Substitutions in a minibinder against a phenylacetic acid degradation protein

A tyrosine projects from a helix of the target, a phenylacetic acid degradation protein from Betaproteobacteria, amid a largely nonpolar surface bordered by a β-strand. A 93-residue minibinder is modelled against this site. All structures and outcomes described here are computed, and none comes from a binding experiment.

Target sequence: MVLALPYSDRVTQQQGGFHGGAMGALADIAGGYAGLTVAPEGMEVTTAEYKINFLASFSSGELQATGQVVRTGKRLIVTTAEVRHVAPDGTVSDCALMQQTLVPVPRAYA

Starting binder sequence: SSPDSNELLIILREEKDENGQRLTKVKITYPEEHKRALRLMGRRILRFLASFILQGSSVEVEIVDGDDNVVKSFKGNSPEDIEELKEFFESLQ

Here is the predicted structure of the unmutated complex.
């Protein structure tokens, strides 16, 4: 049994658009960074769960990713990250929105 | 508190060079007070950049501090070229 198609090819915007994979990675980096700004010294973060909404896709202009801390708890950090498109004329559109739950963990070795 | 105090700004633009080859431009702006967080994200950033190279794109990266100074510029088209950026991230304290 197999879906006998290269499934990833259909989600990659093969005609030169920004892929969901790139938008997801941008959101993960921006959100992870935000979480690390509030994580205790000597800690890293690992993702316990996330949800991403892909809102639009574009083939020109630029993508901009930012992340923000929503909640800092004793054992969990909640962040959001957004990916926006800026057209050459300056028009801004939403491309992706991610919410992440991060868990601070000790680094194995410094 | 200001959103700027916790934000890493990543700008991604895809282009074609004069030969029709893919070129991915990435600009990363980070607040100086959080450079430890940038160091710790370095591995994920390198993996992200390598993914474009593995898909056939050249990559150009500019890393800019909060005063709009370019602190690192990088161009590469192979995973081995990324080692220069690894040293940069590891140098952050």

The tyrosine is target Tyr33. The binder's first helix lies across it and the nearby Ile29 and Leu36, while binder Ile10 and Leu12 pair through backbone hydrogen bonds with target Ala65 and Leu63. Each step makes substitutions in the parent, the best binder so far, and is compared with it.

The first step changes Glu7 to Gln, in a loop touching target Thr66, and Met41 to Ala, where the binder helix meets target Ile29, Gly32, Tyr33 and Leu36. The modelled interface improves, and both substitutions are kept. Gln7 hydrogen-bonds to the backbone of target Gly67 and contacts Gln68. Ala41 only grazes the target, but binder Ala37 and Arg44 gain contacts, so removing bulk may let the helices settle together. Either substitution could be responsible.

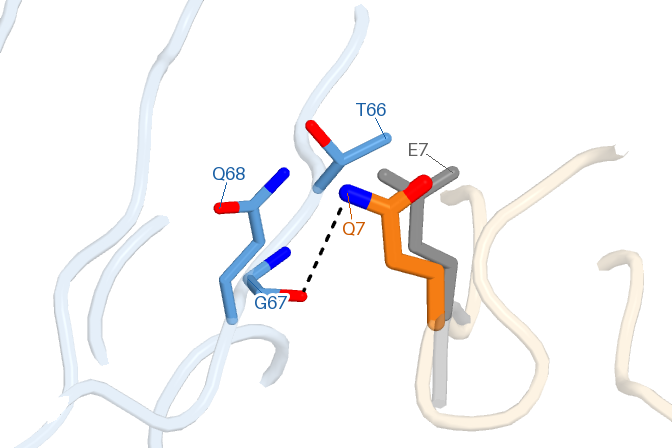
Glu7 to Gln beside target Thr66, Gly67 and Gln68, with the old side chain gray, the new one orange and target residues blue. Throughout, dashed lines are the polar contacts of just the one model drawn; only those that persist from model to model count as bonds in the text.

Next, Leu8 to Val alters a loop residue resting on target Tyr33, and Ile45 to Met alters a helix residue against target Ile29. The design ranks worse and is dropped. Val8 reaches more of the target and forms a backbone hydrogen bond with Gly67, and Met45 extends to target Tyr33. However, binder Gln7 loses its own bond to Gly67, and binder Leu9 and Pro31 lose contacts, which may outweigh the gains.

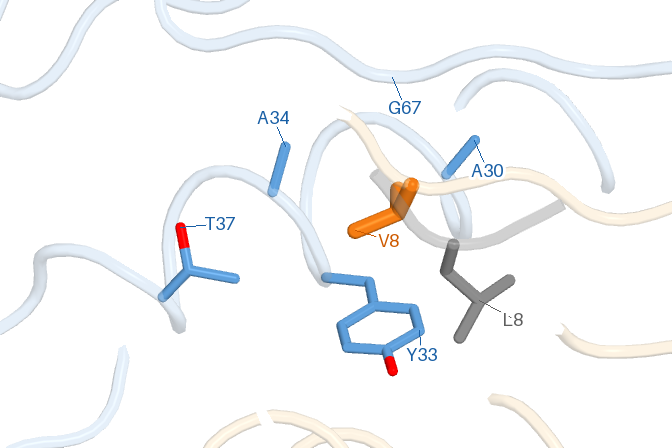
Leu8 to Val, with target Ala30, Tyr33, Ala34 and Gly67.

Ala37 to Ile enlarges a binder helix residue nestled among target Tyr33, Leu36 and Thr37. This is predicted to destabilize the complex severely, and the parent stands. Isoleucine touches the same residues, while binder Gln7, Leu9 and Pro31 each lose some contact. The space probably fits little more than a methyl group, so a branched side chain would displace the surrounding binder.

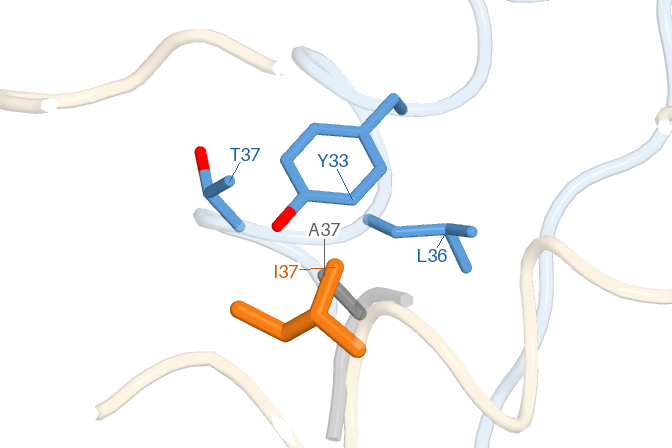
Ala37 to Ile, with target Tyr33, Leu36 and Thr37.

The fourth step combines Leu38 to Ile, Ala41 to Arg and Phe48 to Gln along the binder helix. In the parent, Leu38 contacts target Tyr33, Ala41 brushes Tyr33 and Leu36, and Phe48 covers target Ala25, Leu26 and Ile29. The modelled interface deteriorates, so none is retained. Ile38 keeps its contact and Arg41 hydrogen-bonds to the backbone of target Asp28, but Gln48 holds only Ala25. Renewed bulk at position 41 and a polar amide on a nonpolar patch are both plausible costs.

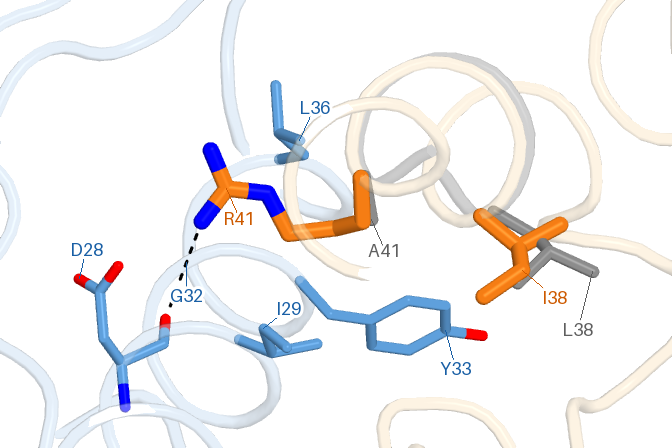
Ala41 to Arg and Leu38 to Ile, with target Asp28, Ile29, Gly32, Tyr33 and Leu36.

Phe48 to Ile, made alone, replaces the same ring over target Ala25, Leu26 and Ile29. It ranks far worse and is discarded. Ile48 no longer reaches Leu26, binder Leu12 parts from the side of target Leu63, and Gln7 loses its hydrogen bond. Hydrophobicity alone appears insufficient here, perhaps because a side chain that branches next to the backbone sits awkwardly in the helix.

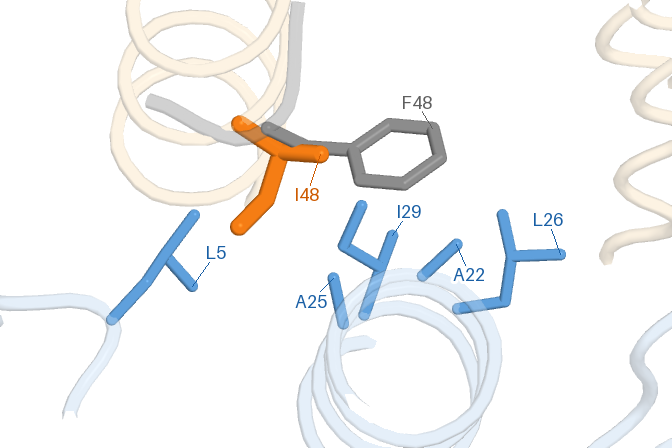
Phe48 to Ile, with target Ala22, Ala25, Leu26 and Ile29.

On the binder's pairing strand, Arg13 to Asn replaces a residue that forms a salt bridge with target Glu62. The substitution is expected to reduce affinity, and arginine stays. Asn13 still touches Glu62, but its short, neutral side chain cannot supply the charge pairing, which is the likely cost.

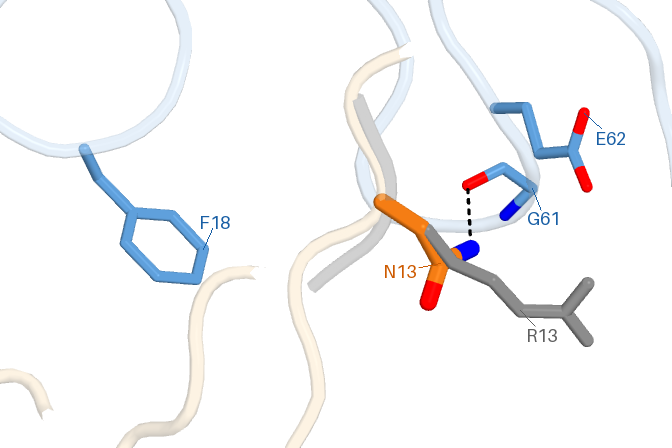
Arg13 to Asn, with target Phe18, Gly61 and Glu62.

Ile11 to Ser changes a residue of the same strand that lies against target Glu62 and Gln64. It is predicted to stabilize the complex and enters the parent. Ser11 keeps both contacts and adds a hydrogen bond to Glu62. A hydroxyl probably suits these polar neighbours better than a hydrocarbon does.

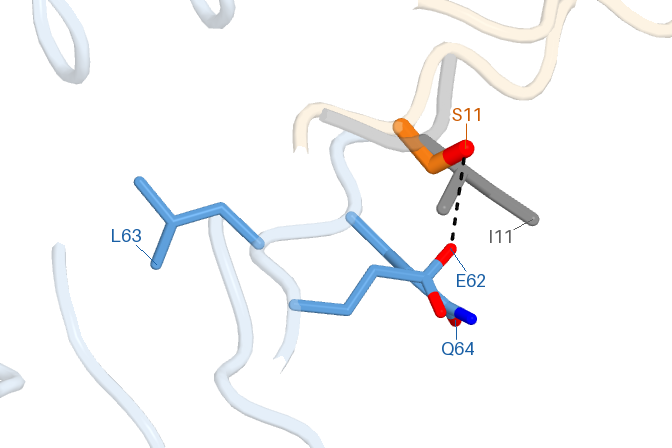
Ile11 to Ser, with target Glu62, Leu63 and Gln64.

Phe52 to Tyr adds a hydroxyl to a binder helix residue touching target Phe18. The ranking is essentially unchanged, and the parent keeps phenylalanine. Tyr52 makes the same contact, suggesting that either ring serves. A salt bridge appears between binder Arg47 and target Asp28 without evident benefit.

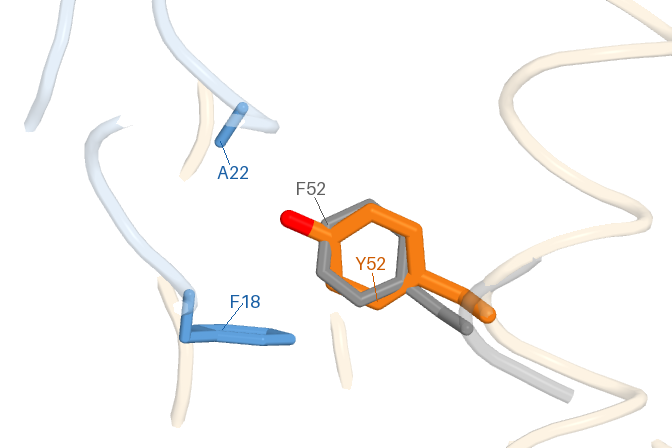
Phe52 to Tyr, with target Phe18 and Ala22.

The ninth step joins Leu8 to Tyr, Glu14 to Leu and Arg44 to His. Leu8 rests on target Tyr33, the strand residue Glu14 on target Phe18, and the helix residue Arg44 touches target Ile29 while forming a salt bridge with Asp28. The combination is predicted to be harmful and is set aside. The binder shifts position, and although Leu14 stays on Phe18, Tyr8 leaves Tyr33 and His44 only skims Ile29. Loss of the salt bridge may contribute, but it is not tested separately.

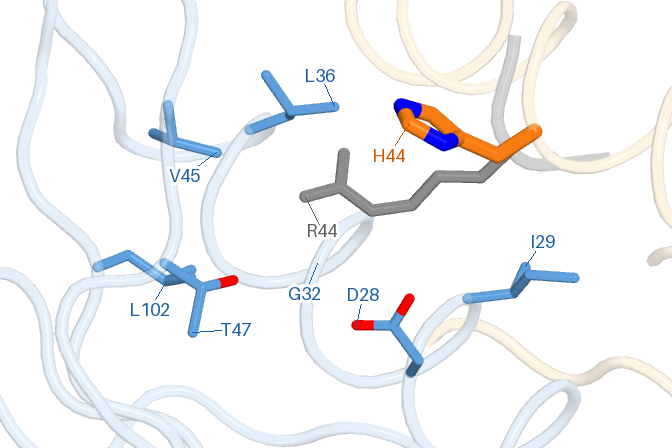
Arg44 to His, with target residues including Asp28, Ile29 and Val45.

Gln7 to Arg places a positive charge at a loop position that now contacts target Gln68. It is predicted to be harmless but no help, and is not adopted. Arg7 hydrogen-bonds to Gln68 and the backbone of target Gly67. Binder Leu8 gains a backbone bond to target Thr66 as Leu9 loses contact with it. The new bonds may do little more than replace bonds to water.

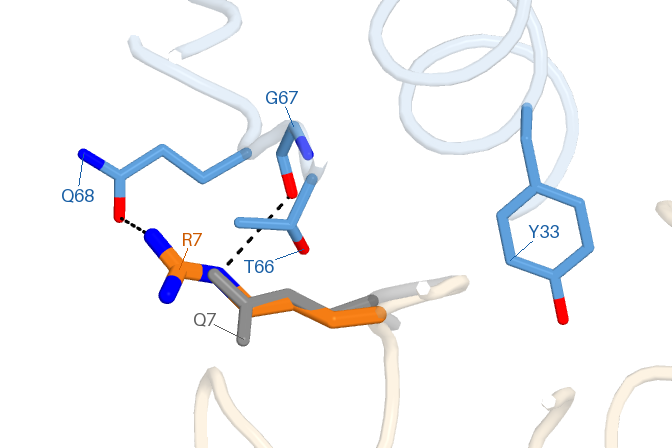
Gln7 to Arg, with target Tyr33, Thr66, Gly67 and Gln68.

Leu8 to Gln, Ile10 to Val and Arg44 to Ala follow together. Leu8 lies on target Tyr33, Ile10 reaches from the strand to target Leu26, Ile29 and Ala65, and Arg44 pairs with target Asp28. The modelled interface deteriorates sharply, leaving the parent in place. Gln8 still touches Tyr33, and Val10 keeps its backbone bond, but its side chain meets only Leu26. Ala44 cannot form the salt bridge. Thinner nonpolar packing and the missing charge pair are both likely contributors.

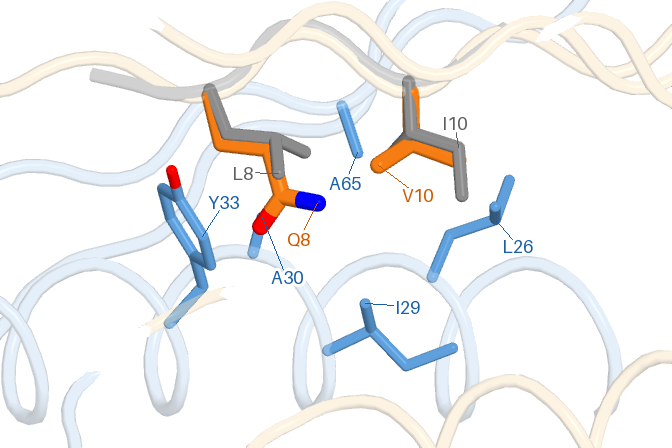
Ile10 to Val and Leu8 to Gln, with target Leu26, Ile29, Tyr33 and Ala65.

The twelfth step makes Pro3 to Leu, Leu8 to Met and Ala41 to Ser. The loop residue Pro3 has no lasting contact with the target, whereas Leu8 and Ala41 both touch target Tyr33. This set is expected to enhance affinity and is carried forward. Met8 spans target Ile29 and Tyr33, while Leu3 and Ser41 make only glancing contacts. Binder Asn6 gains a hydrogen bond to target Thr37, and binder Tyr30 meets Tyr33 as Pro31 withdraws. Flexible methionine may fit this surface well, although the credit cannot be divided.

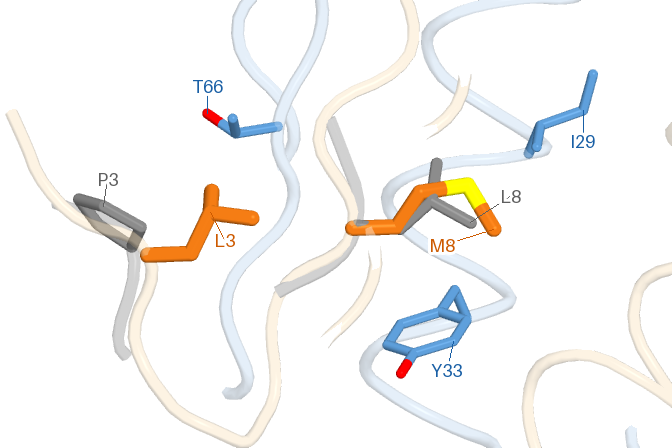
Leu8 to Met and Pro3 to Leu, with target Ile29, Tyr33 and Thr66.

Ile10 to Tyr and Ala37 to Phe introduce aromatic rings where isoleucine contacts target Leu26, Ile29 and Ala65 and alanine contacts target Tyr33, Leu36 and Thr37. The pair ranks far worse and is rejected. Tyr10 retains the backbone pairing but leaves Leu26 for target Ala30 and Tyr33. Phe37 finds no new partners, and binder Asn6 loses its bond to Thr37. Crowding at position 37 would agree with the earlier isoleucine result, though Tyr10 may add to the harm.

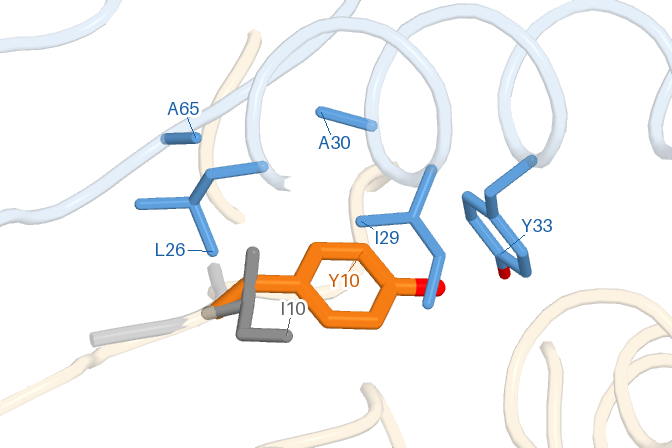
Ile10 to Tyr, with target Leu26, Ile29, Ala30, Tyr33 and Ala65.

On the binder's second strand, Tyr30 to Phe removes the hydroxyl from a ring lying against target Tyr33. The design ranks level with the parent, which is retained. Phe30 preserves the contact, implying that the hydroxyl matters little.

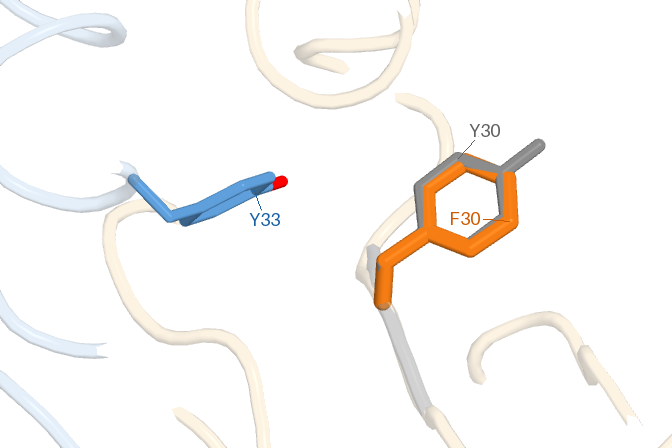
Tyr30 to Phe, with target Tyr33.

Pro31 to His and His34 to Lys alter the loop before the binder helix, where proline brushes target Tyr33 and histidine contacts target Thr37. Predicted stability hardly changes, and neither is kept. The new residues make the same contacts as the old. Binder Ser11 and Arg36 lose hydrogen bonds to the target, and the contacts do not explain why this carries no apparent cost.

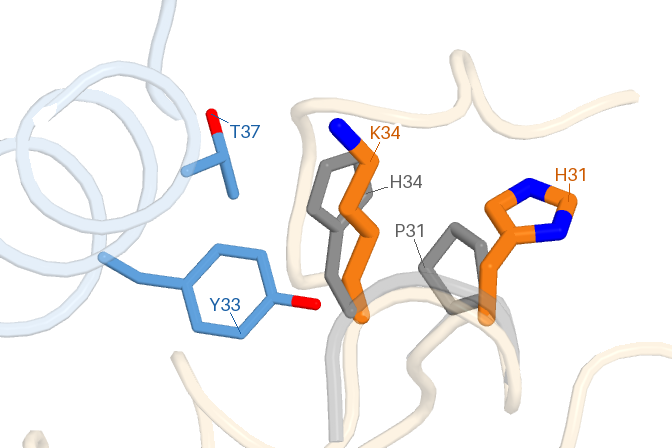
His34 to Lys and Pro31 to His, with target Tyr33 and Thr37.

Phe48 to Leu replaces the helix ring that now covers target Ala22, Ala25, Leu26 and Ile29. The substitution is predicted to be harmless, though without gain, and the parent remains. Leu48 touches only Ile29, and binder Leu12 loses its packing against target Leu63. Lost contacts therefore cannot readily explain the large penalty for isoleucine. Leucine branches farther from the backbone and may be easier for the helix to accommodate.

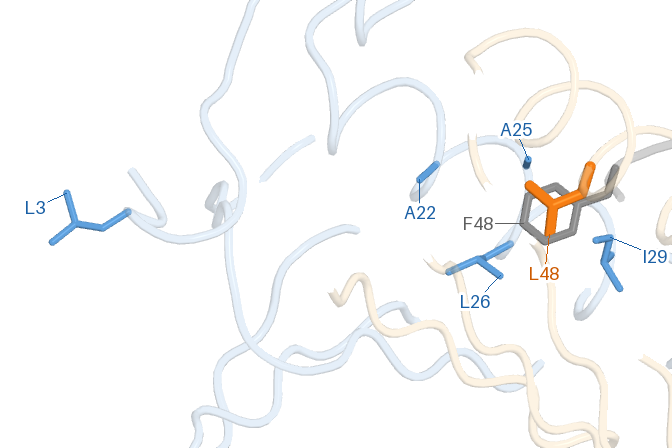
Phe48 to Leu, with target Ala22, Ala25, Leu26 and Ile29.

The best design is the product of the twelfth step. It differs from the start by Pro3 to Leu, Glu7 to Gln, Leu8 to Met, Ile11 to Ser and Met41 to Ser. It ranks far better than the starting binder, and its interface is predicted with confidence.

Final binder sequence: SSLDSNQMLISLREEKDENGQRLTKVKITYPEEHKRALRLSGRRILRFLASFILQGSSVEVEIVDGDDNVVKSFKGNSPEDIEELKEFFESLQ

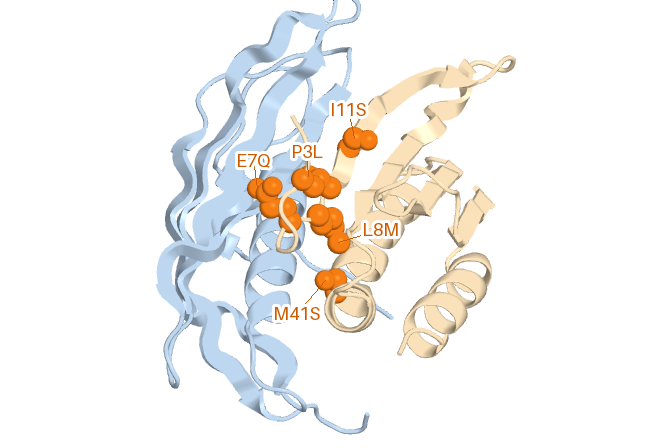
The final complex, with the target pale blue, the binder pale orange and side chains that differ from the start as orange spheres.

For this target, the predictions favor a binder strand paired with target Leu63 and Ala65, with aliphatic side chains at binder positions 10 and 12 directed toward target Leu26. On the strand's other face, they favor a small hydrogen-bond donor at position 11 and a positive charge at 13, both engaging target Glu62. Along the binder helix, they favor alanine at 37 and phenylalanine or leucine at 48. Evidence from combined substitutions alone also supports methionine at 8, isoleucine at 10, a small residue at 41 and arginine at 44 opposite target Asp28.

Binder positions 7, 30, 31, 34 and 52 tolerate the alternatives tried. The clearest things to avoid, according to the predictions, are bulk at 37, isoleucine at 48 and loss of the charge at 13. Designs that give up Arg44 or resize Ile10 also rank worse, although accompanying substitutions may share the responsibility.